Student: What surface does this minibinder cover on its target, a DUF2489 domain-containing protein from Aeromonas?

Target sequence: MEVITTILGTALGGIIGYFFSRLQWKKVLKHEESAYKLERKRKLAELSYEIIEYIRDYYCNSKVMNIGEFMACMSGRNPMKKILAIVVTSTPEFSGEIDVLKKHIDQMMGPDYPVSEEKYRAALDAANQFGRNVTSYIKHHY

Starting binder: SAAEIAKHLQQLPGYFTPEEVEKAAEKIYKVAGGMSEEDVLEILKKMPELKLIALVQLALEVDDDD

Folding the sequences together gives this model.
């Protein structure tokens, strides 16, 4: 049991680590660790504006498009994937905030159509709070 | 072939287009060299959703070697 769990955990970390190394190994070698981490947090701040914009578009488009047009329009646009890639690899201190944000976005993106105004407001509030947390962190530590 | 990996990754609704899923599946399978597709799929099935989304995004951001 423990040997199998260890092998699976090692393979999982290896796959993620491989892609992270391919993307960032040259940049990490050029920068001090703290400068790199700051740049990643600044990118999270930029993405917080993108996710707010996505949440608003998601809600507003659901009120004016039929569901077929809506699904085609919104497919692949969720910026949460970019935020997750940064938090998992570079800024794990935001893992708790990301869990909360993802939960609310996924609830907004649930089966209700048009999108629930209550779930939209909860997702928007969570995104604004995430942006404030990242921005405050940068201001406080730099 | 990475068809079964791609089929599993399509369960991440709203995050990736079908084209992105197929491309990511191929890259993940290529990286896992020496492992069967079935073994890779077993690992991915045990991965928390947050990490799986991050993995797919990272795979898509890697430039092709060729």
């Amino acid at each position: 049991m423990e040997v199998i769990t260890t092998i699976l955990g090692t393979a999982l970390g290896g796959i993620i680590g491989y892609f992270f190394s391919r993307l960032q190994w040259k940049k990490v070698l050029k920068h001090e660790e703290s400068a790199y981490k700051l740049e990643r947090k600044r990118k999270l701040a930029e993405l917080s504006y993108e996710i707010i914009e996505y949440i608003r578009d998601y809600y507003c488009n659901s009120k004016v498009m039929n569901i077929g047009e809506f699904m085609a329009c919104m497919s692949g646009r969720n910026p949460m994937k970019k935020i997750l890639a940064i938090v998992v690899t570079s800024t794990p201190e935001f893992s708790g905030e990301i869990d909360v944000l993802k939960k609310h976005i996924d609830q907004m993106m649930g089966p209700d159509y048009p999108v629930s105004e209550e779930k939209y407001r909860a997702a928007l509030d969570a995104a604004n709070q995430f942006g404030r947390n990242v921005t405050s962190y940068i201001k406080h530590h730099y | 072939s990475a068809a079964e990996i791609a089929k599993h990754l399509q369960q991440l609704p709203g995050y990736f287009t079908p084209e992105e899923v197929e491309k990511a599946a191929e890259k993940i399978y290529k990286v896992a060299g020496g492992m069967s597709e079935e073994d890779v799929l077993e690992i991915l099935k045990k991965m928390p959703e947050l990490k799986l989304i991050a993995l797919v995004q990272l795979a898509l951001e890697v430039d092709d070697d060729d």

Tutor: A mostly helical one, with hydrophobic patches around target Phe19 and Leu84, charges at Lys81, Lys102 and Asp106, and a loop around Asn78. The structures and binding outcomes here are all computed, not measured.

Student: How does a binder with p.Lys27Glu, p.Lys46Arg and p.Leu58Ile stack up against the start?

Tutor: Behind it in predicted binding. Originally, binder Lys27 rests on target Phe19, binder Lys46 on target Leu8, and binder Leu58 on target Ala85 and Thr89. The mutant cannot be placed reliably, and no single mutation can be blamed.

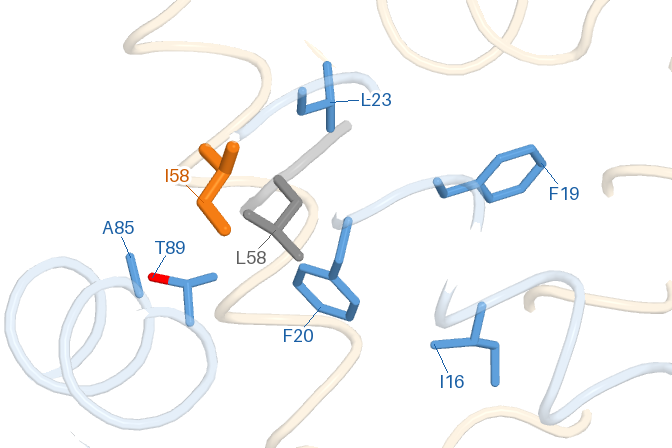
Binder p.Leu58Ile, old side chain gray and new orange, with target residues including Ala85 and Thr89 in blue. These views use one predicted model apiece and draw its polar contacts as dashes; the description keeps to bonds found in a majority of the models.

Student: How do p.Glu20Ser and p.Leu55Phe alter recognition of the target?

Tutor: Predicted recognition worsens. Binder Glu20 forms a salt bridge with target Lys81, and binder Leu55 nestles against target Ile15, Ile16 and Phe19. Lost charge or added bulk could be responsible, but the mutant's placement is uncertain.

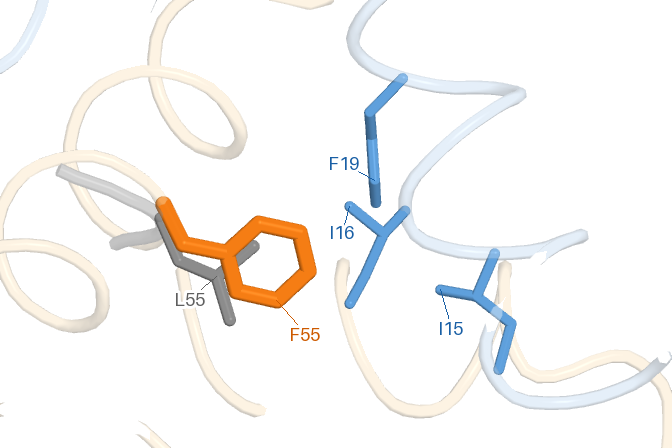
Binder p.Leu55Phe with target Ile15, Ile16 and Phe19.

Student: Is binding impaired by p.Tyr15Val?

Tutor: Yes, severely, in the prediction. Binder Tyr15 lies against target Asn78 and Met80, hydrogen-bonds to Asp106 and has a backbone hydrogen bond with Lys81. No dependable arrangement emerges with valine, which presumably lacks the necessary reach and hydroxyl.

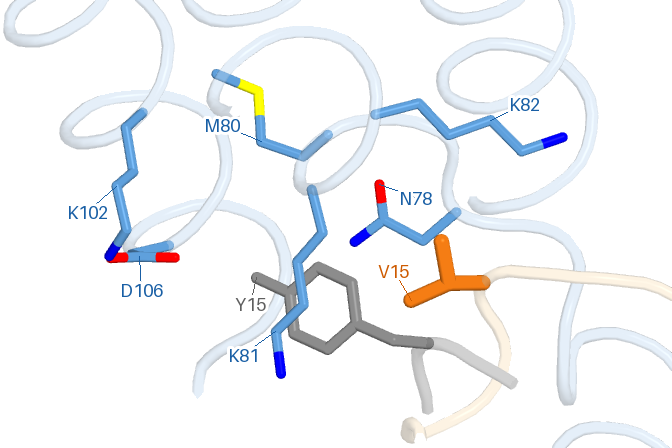
Binder p.Tyr15Val with target Asn78, Met80, Lys81 and Asp106.

Student: Are p.Val31Glu and p.Ile43Asn together predicted to be an improvement?

Tutor: No, roughly equal, so the start remains the current lead. Binder Glu31 keeps valine's contacts with target Tyr18 and Phe19 and adds a hydrogen bond to that tyrosine. Binder Asn43 keeps target Leu12 but loses Leu8. Either both positions tolerate polarity or the effects cancel.

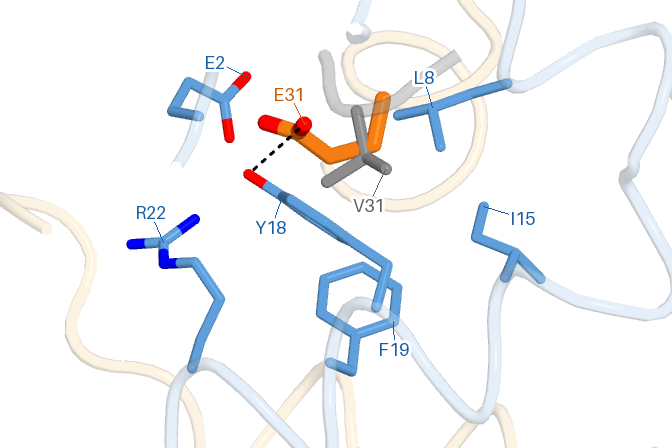
Binder p.Val31Glu with target residues including Tyr18 and Phe19.

Student: Should I worry that p.Pro13Trp, p.Leu50Thr and p.Asp65Leu might wreck binding?

Tutor: No, they are expected to enhance it, and this mutant becomes the current lead. Binder Pro13 has no lasting contact, whereas tryptophan meets target Met71 and hydrogen-bonds backbone to backbone with Gly76. Binder Gly14 gains similar bonds to target Gly76 and Asn78, and binder Asp64 a backbone bond to target Arg22. Binder Thr50 retains leucine's contacts with target Leu84 and Lys102, while binder position 65 stays peripheral. A better anchored loop is plausible, though no mutation is isolated.

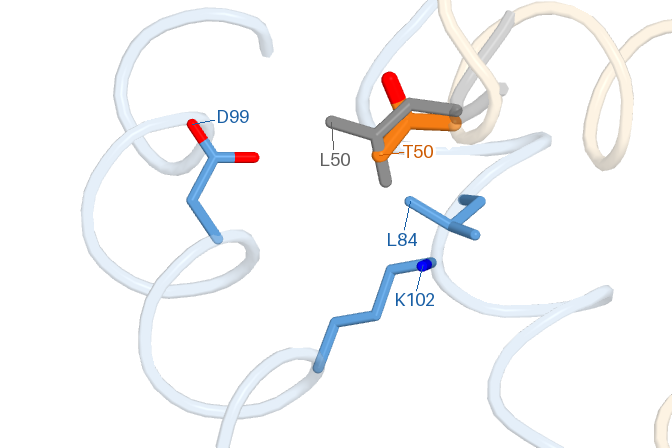
Binder p.Leu50Thr with target Leu84, Asp99 and Lys102.

Student: Where do p.Phe16Gln and p.Ile43Met stand against the current lead?

Tutor: Far behind in modelled binding. Binder Phe16 presses on target Lys81, which glutamine only grazes. Binder position 43 keeps target Leu12 but trades Leu8 for Ala11 and Ile15, and binder Lys46 also loses target Leu8. Either the missing ring or the shifted packing could hurt.

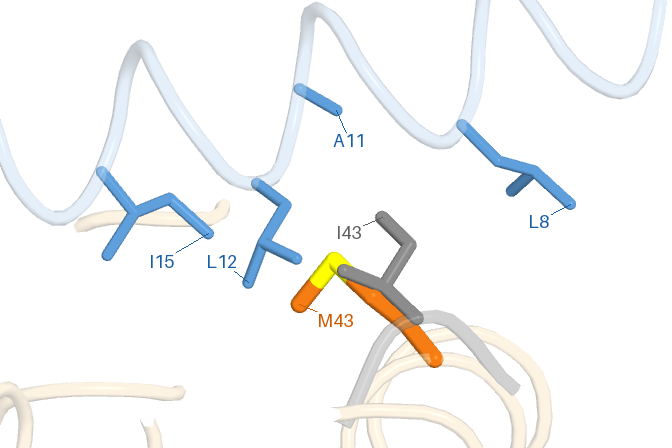
Binder p.Ile43Met with target Leu8, Ala11, Leu12 and Ile15.

Student: What do p.Val62Ala and p.Asp63Glu do to recognition?

Tutor: Predicted recognition improves, and both are carried forward. Binder Val62 sits against target Phe19, Arg22 and Leu23, which alanine merely brushes. Binder position 63 has no persistent contact just before or after the change. The contacts do not explain the gain.

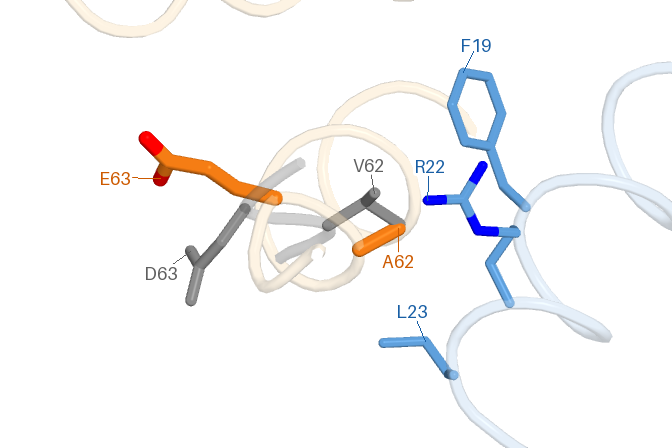
Binder p.Val62Ala and p.Asp63Glu with target Phe19, Arg22 and Leu23.

Student: Does p.Ala62Leu impair binding?

Tutor: Yes, computed binding is impaired. Leucine in this binder loop restores close contact with target Phe19, Arg22 and Leu23, but binder Lys27 loses target Phe19. Extra bulk may disturb how neighbouring residues settle.

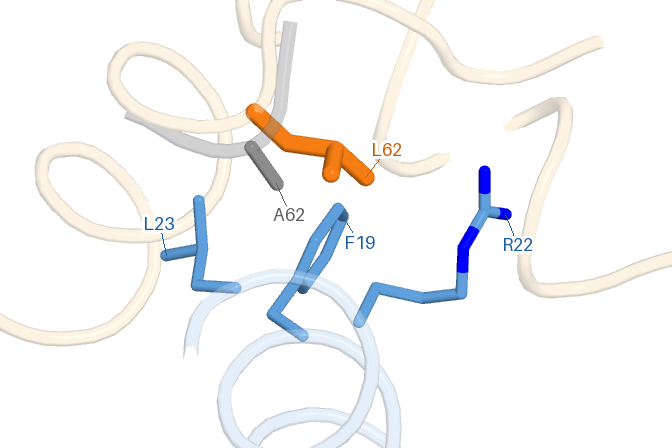
Binder p.Ala62Leu with target Phe19, Arg22 and Leu23.

Student: Would p.Ile53Met with p.Leu65Gln improve on the current lead?

Tutor: No, it is a large predicted step backward. Binder Ile53 contacts target Lys81 and Leu84, and methionine adds Met80 and Lys102. Binder position 65 skims target Arg22 either way. However, binder Trp13 and Gly14 lose backbone bonds to the target's Gly76–Arg77 stretch. The longer methionine may displace the binder loop, but it is not tested alone.

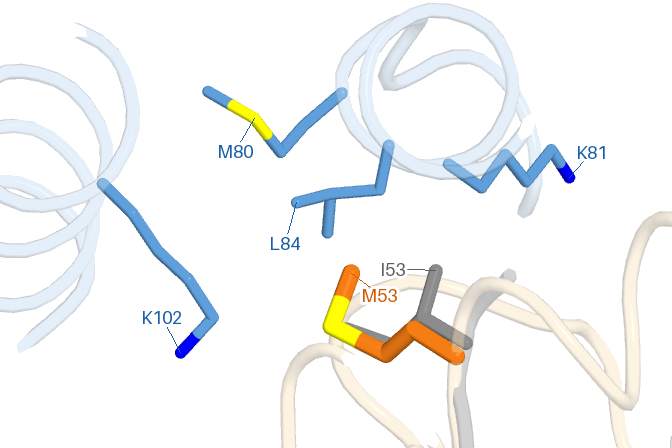
Binder p.Ile53Met with target Met80, Lys81, Leu84 and Lys102.

Student: I'm worried p.Phe16Met and p.Thr17Ser might spoil binding. Should I be?

Tutor: Yes, binding is predicted to worsen. Binder position 16 still meets target Lys81, and binder position 17 still grazes target Ser75 and Gly76. Although binder Ala62 gains target Phe19, those same backbone bonds to target Gly76 and Arg77 disappear. The original pair may support the binder loop's shape.

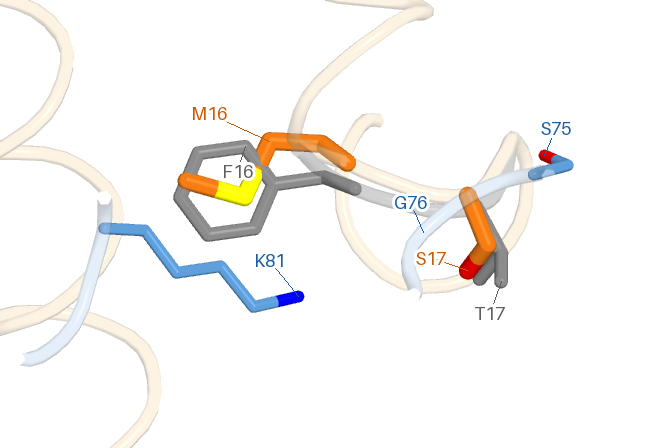
Binder p.Phe16Met and p.Thr17Ser with target Ser75, Gly76 and Lys81.

Student: How does p.Ala62Ile compare with the current lead?

Tutor: It trails in predicted binding. Isoleucine engages target Phe19, Arg22 and Leu23 more fully than alanine does. Together with the leucine and valine results, this suggests that a small side chain suits the position better.

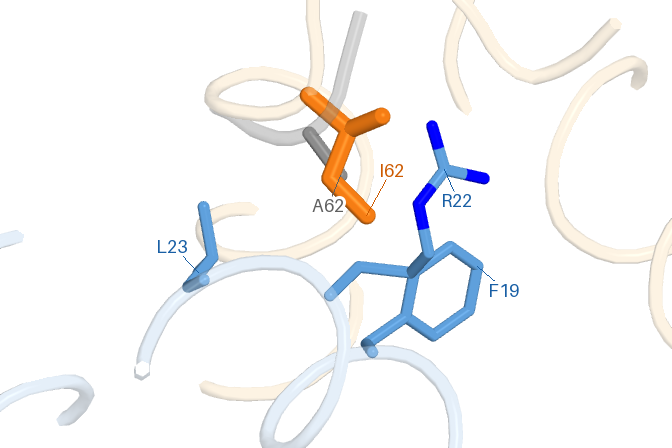
Binder p.Ala62Ile with target Phe19, Arg22 and Leu23.

Student: How does recognition change with p.Thr17Glu, p.Ile43Val and p.Leu65Trp?

Tutor: Modelled recognition worsens. Glancing contacts become firmer: binder Glu17 hydrogen-bonds to target Ser75, binder Val43 meets target Leu8 and Leu12, and binder Trp65 leans on target Arg22. Yet binder Glu20 loses its salt bridge to target Lys81, and binder Lys46 leaves target Leu8, perhaps outweighing those gains.

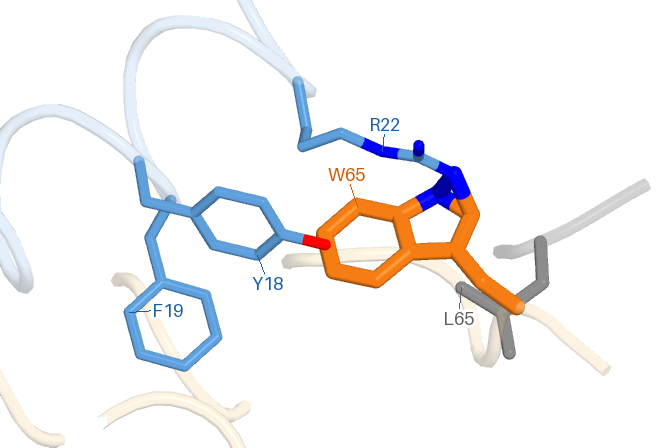
Binder p.Leu65Trp with target Tyr18, Phe19 and Arg22.

Student: Is binding harmed by p.Ala54Ser?

Tutor: Yes, it is predicted to suffer. Ala54, in the binder's fourth helix, fits against target Leu84 and Val88. Serine keeps the valine contact and hydrogen-bonds to the leucine's backbone, while binder Trp13 gains target Met74. The new bond may not repay burying a hydroxyl among hydrophobic residues.

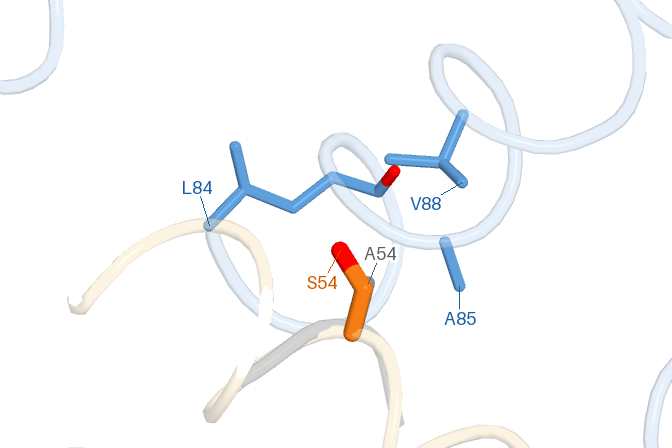
Binder p.Ala54Ser with target Leu84, Ala85 and Val88.

Student: Is p.Ala59Gln predicted to be an improvement?

Tutor: No, a step backward. Both side chains touch target Phe19, but with glutamine, binder Lys27 and Ile28 lose that ring and binder Lys46 loses target Leu8. The larger residue probably crowds a shared packing site.

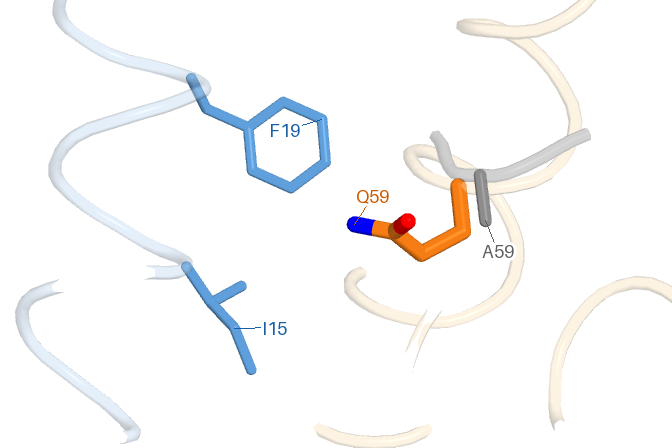
Binder p.Ala59Gln with target Ile15 and Phe19.

Student: Should I be concerned about p.Glu61Lys with p.Leu65Ala?

Tutor: Yes, predicted binding worsens greatly. Binder position 61 still touches target Leu23, but binder position 65 loses its faint contact with target Arg22, and binder Gln57 leaves target Lys82. Reversing a negative charge could be unfavorable on a surface bearing lysines and arginines, though the mutations cannot be separated.

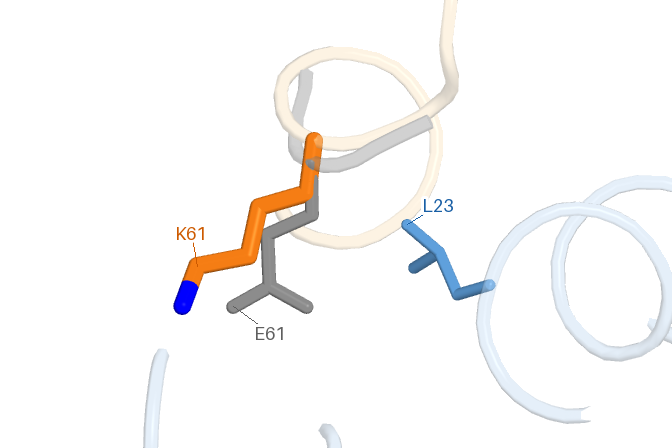
Binder p.Glu61Lys with target Leu23.

Student: How does p.Val21Ala stack up against the current lead?

Tutor: Ahead of it in predicted binding, so it is kept. Neither residue, in the binder's second helix, consistently touches the target. Elsewhere, binder Trp13 gains target Met74 and binder Glu61 loses target Leu23. Any effect is presumably indirect, perhaps through the binder's internal packing.

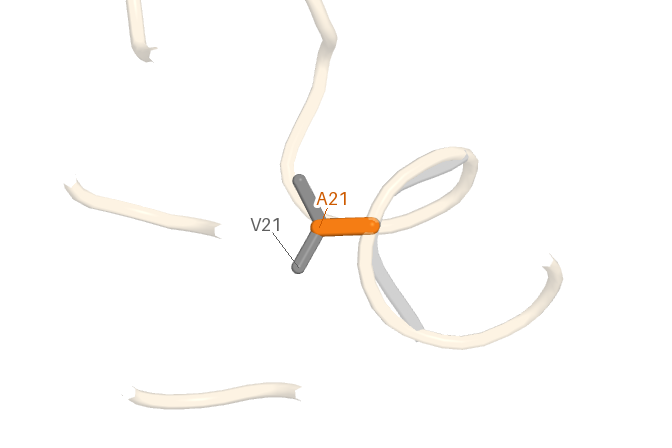
Binder p.Val21Ala, with no target residue near enough to draw.

Student: Which design is best overall?

Tutor: The one combining p.Pro13Trp, p.Val21Ala, p.Leu50Thr, p.Val62Ala, p.Asp63Glu and p.Asp65Leu. Its predicted binding is far better than the start's, and its interface is modelled with confidence.

Final binder: SAAEIAKHLQQLWGYFTPEEAEKAAEKIYKVAGGMSEEDVLEILKKMPETKLIALVQLALEAEDLD

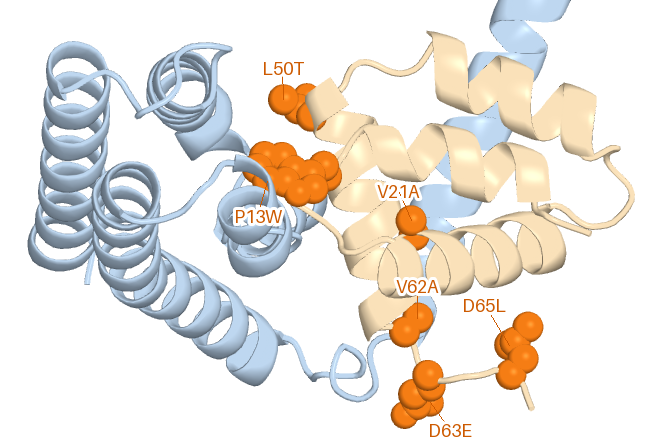
The final complex, with the target pale blue, the binder pale orange and side chains that differ from the start as orange spheres.

Student: What does this target want from a binder?

Tutor: The predictions favor an aromatic binder loop whose Trp13 and Gly14 pair their backbone with target Gly76 to Asn78. Binder Trp13 covers target Tyr58, Met71 and Met74, binder Tyr15 reaches target Asp106, and binder Phe16 rests on target Lys81. Acidic binder Glu20 and Glu49 pair with target Lys81 and Lys102, respectively.

They also favor closely fitted hydrophobic packing, with binder Ile28 and Leu55 on target Phe19, binder Ile53 on target Leu84, and binder Leu58 on target Ala85. Alanine is preferred over the alternatives tried at binder positions 21, 54, 59 and 62.

In the binder, they argue against shrinking Tyr15 to valine, putting a hydroxyl at 54, or adding bulk at 59 or 62. Less certainly, since those mutations come in combinations, they discourage replacing Phe16, lengthening Ile53 or making position 61 positive. Added contact at one position often fails to help when the loop's backbone bonds or neighbouring packing are lost.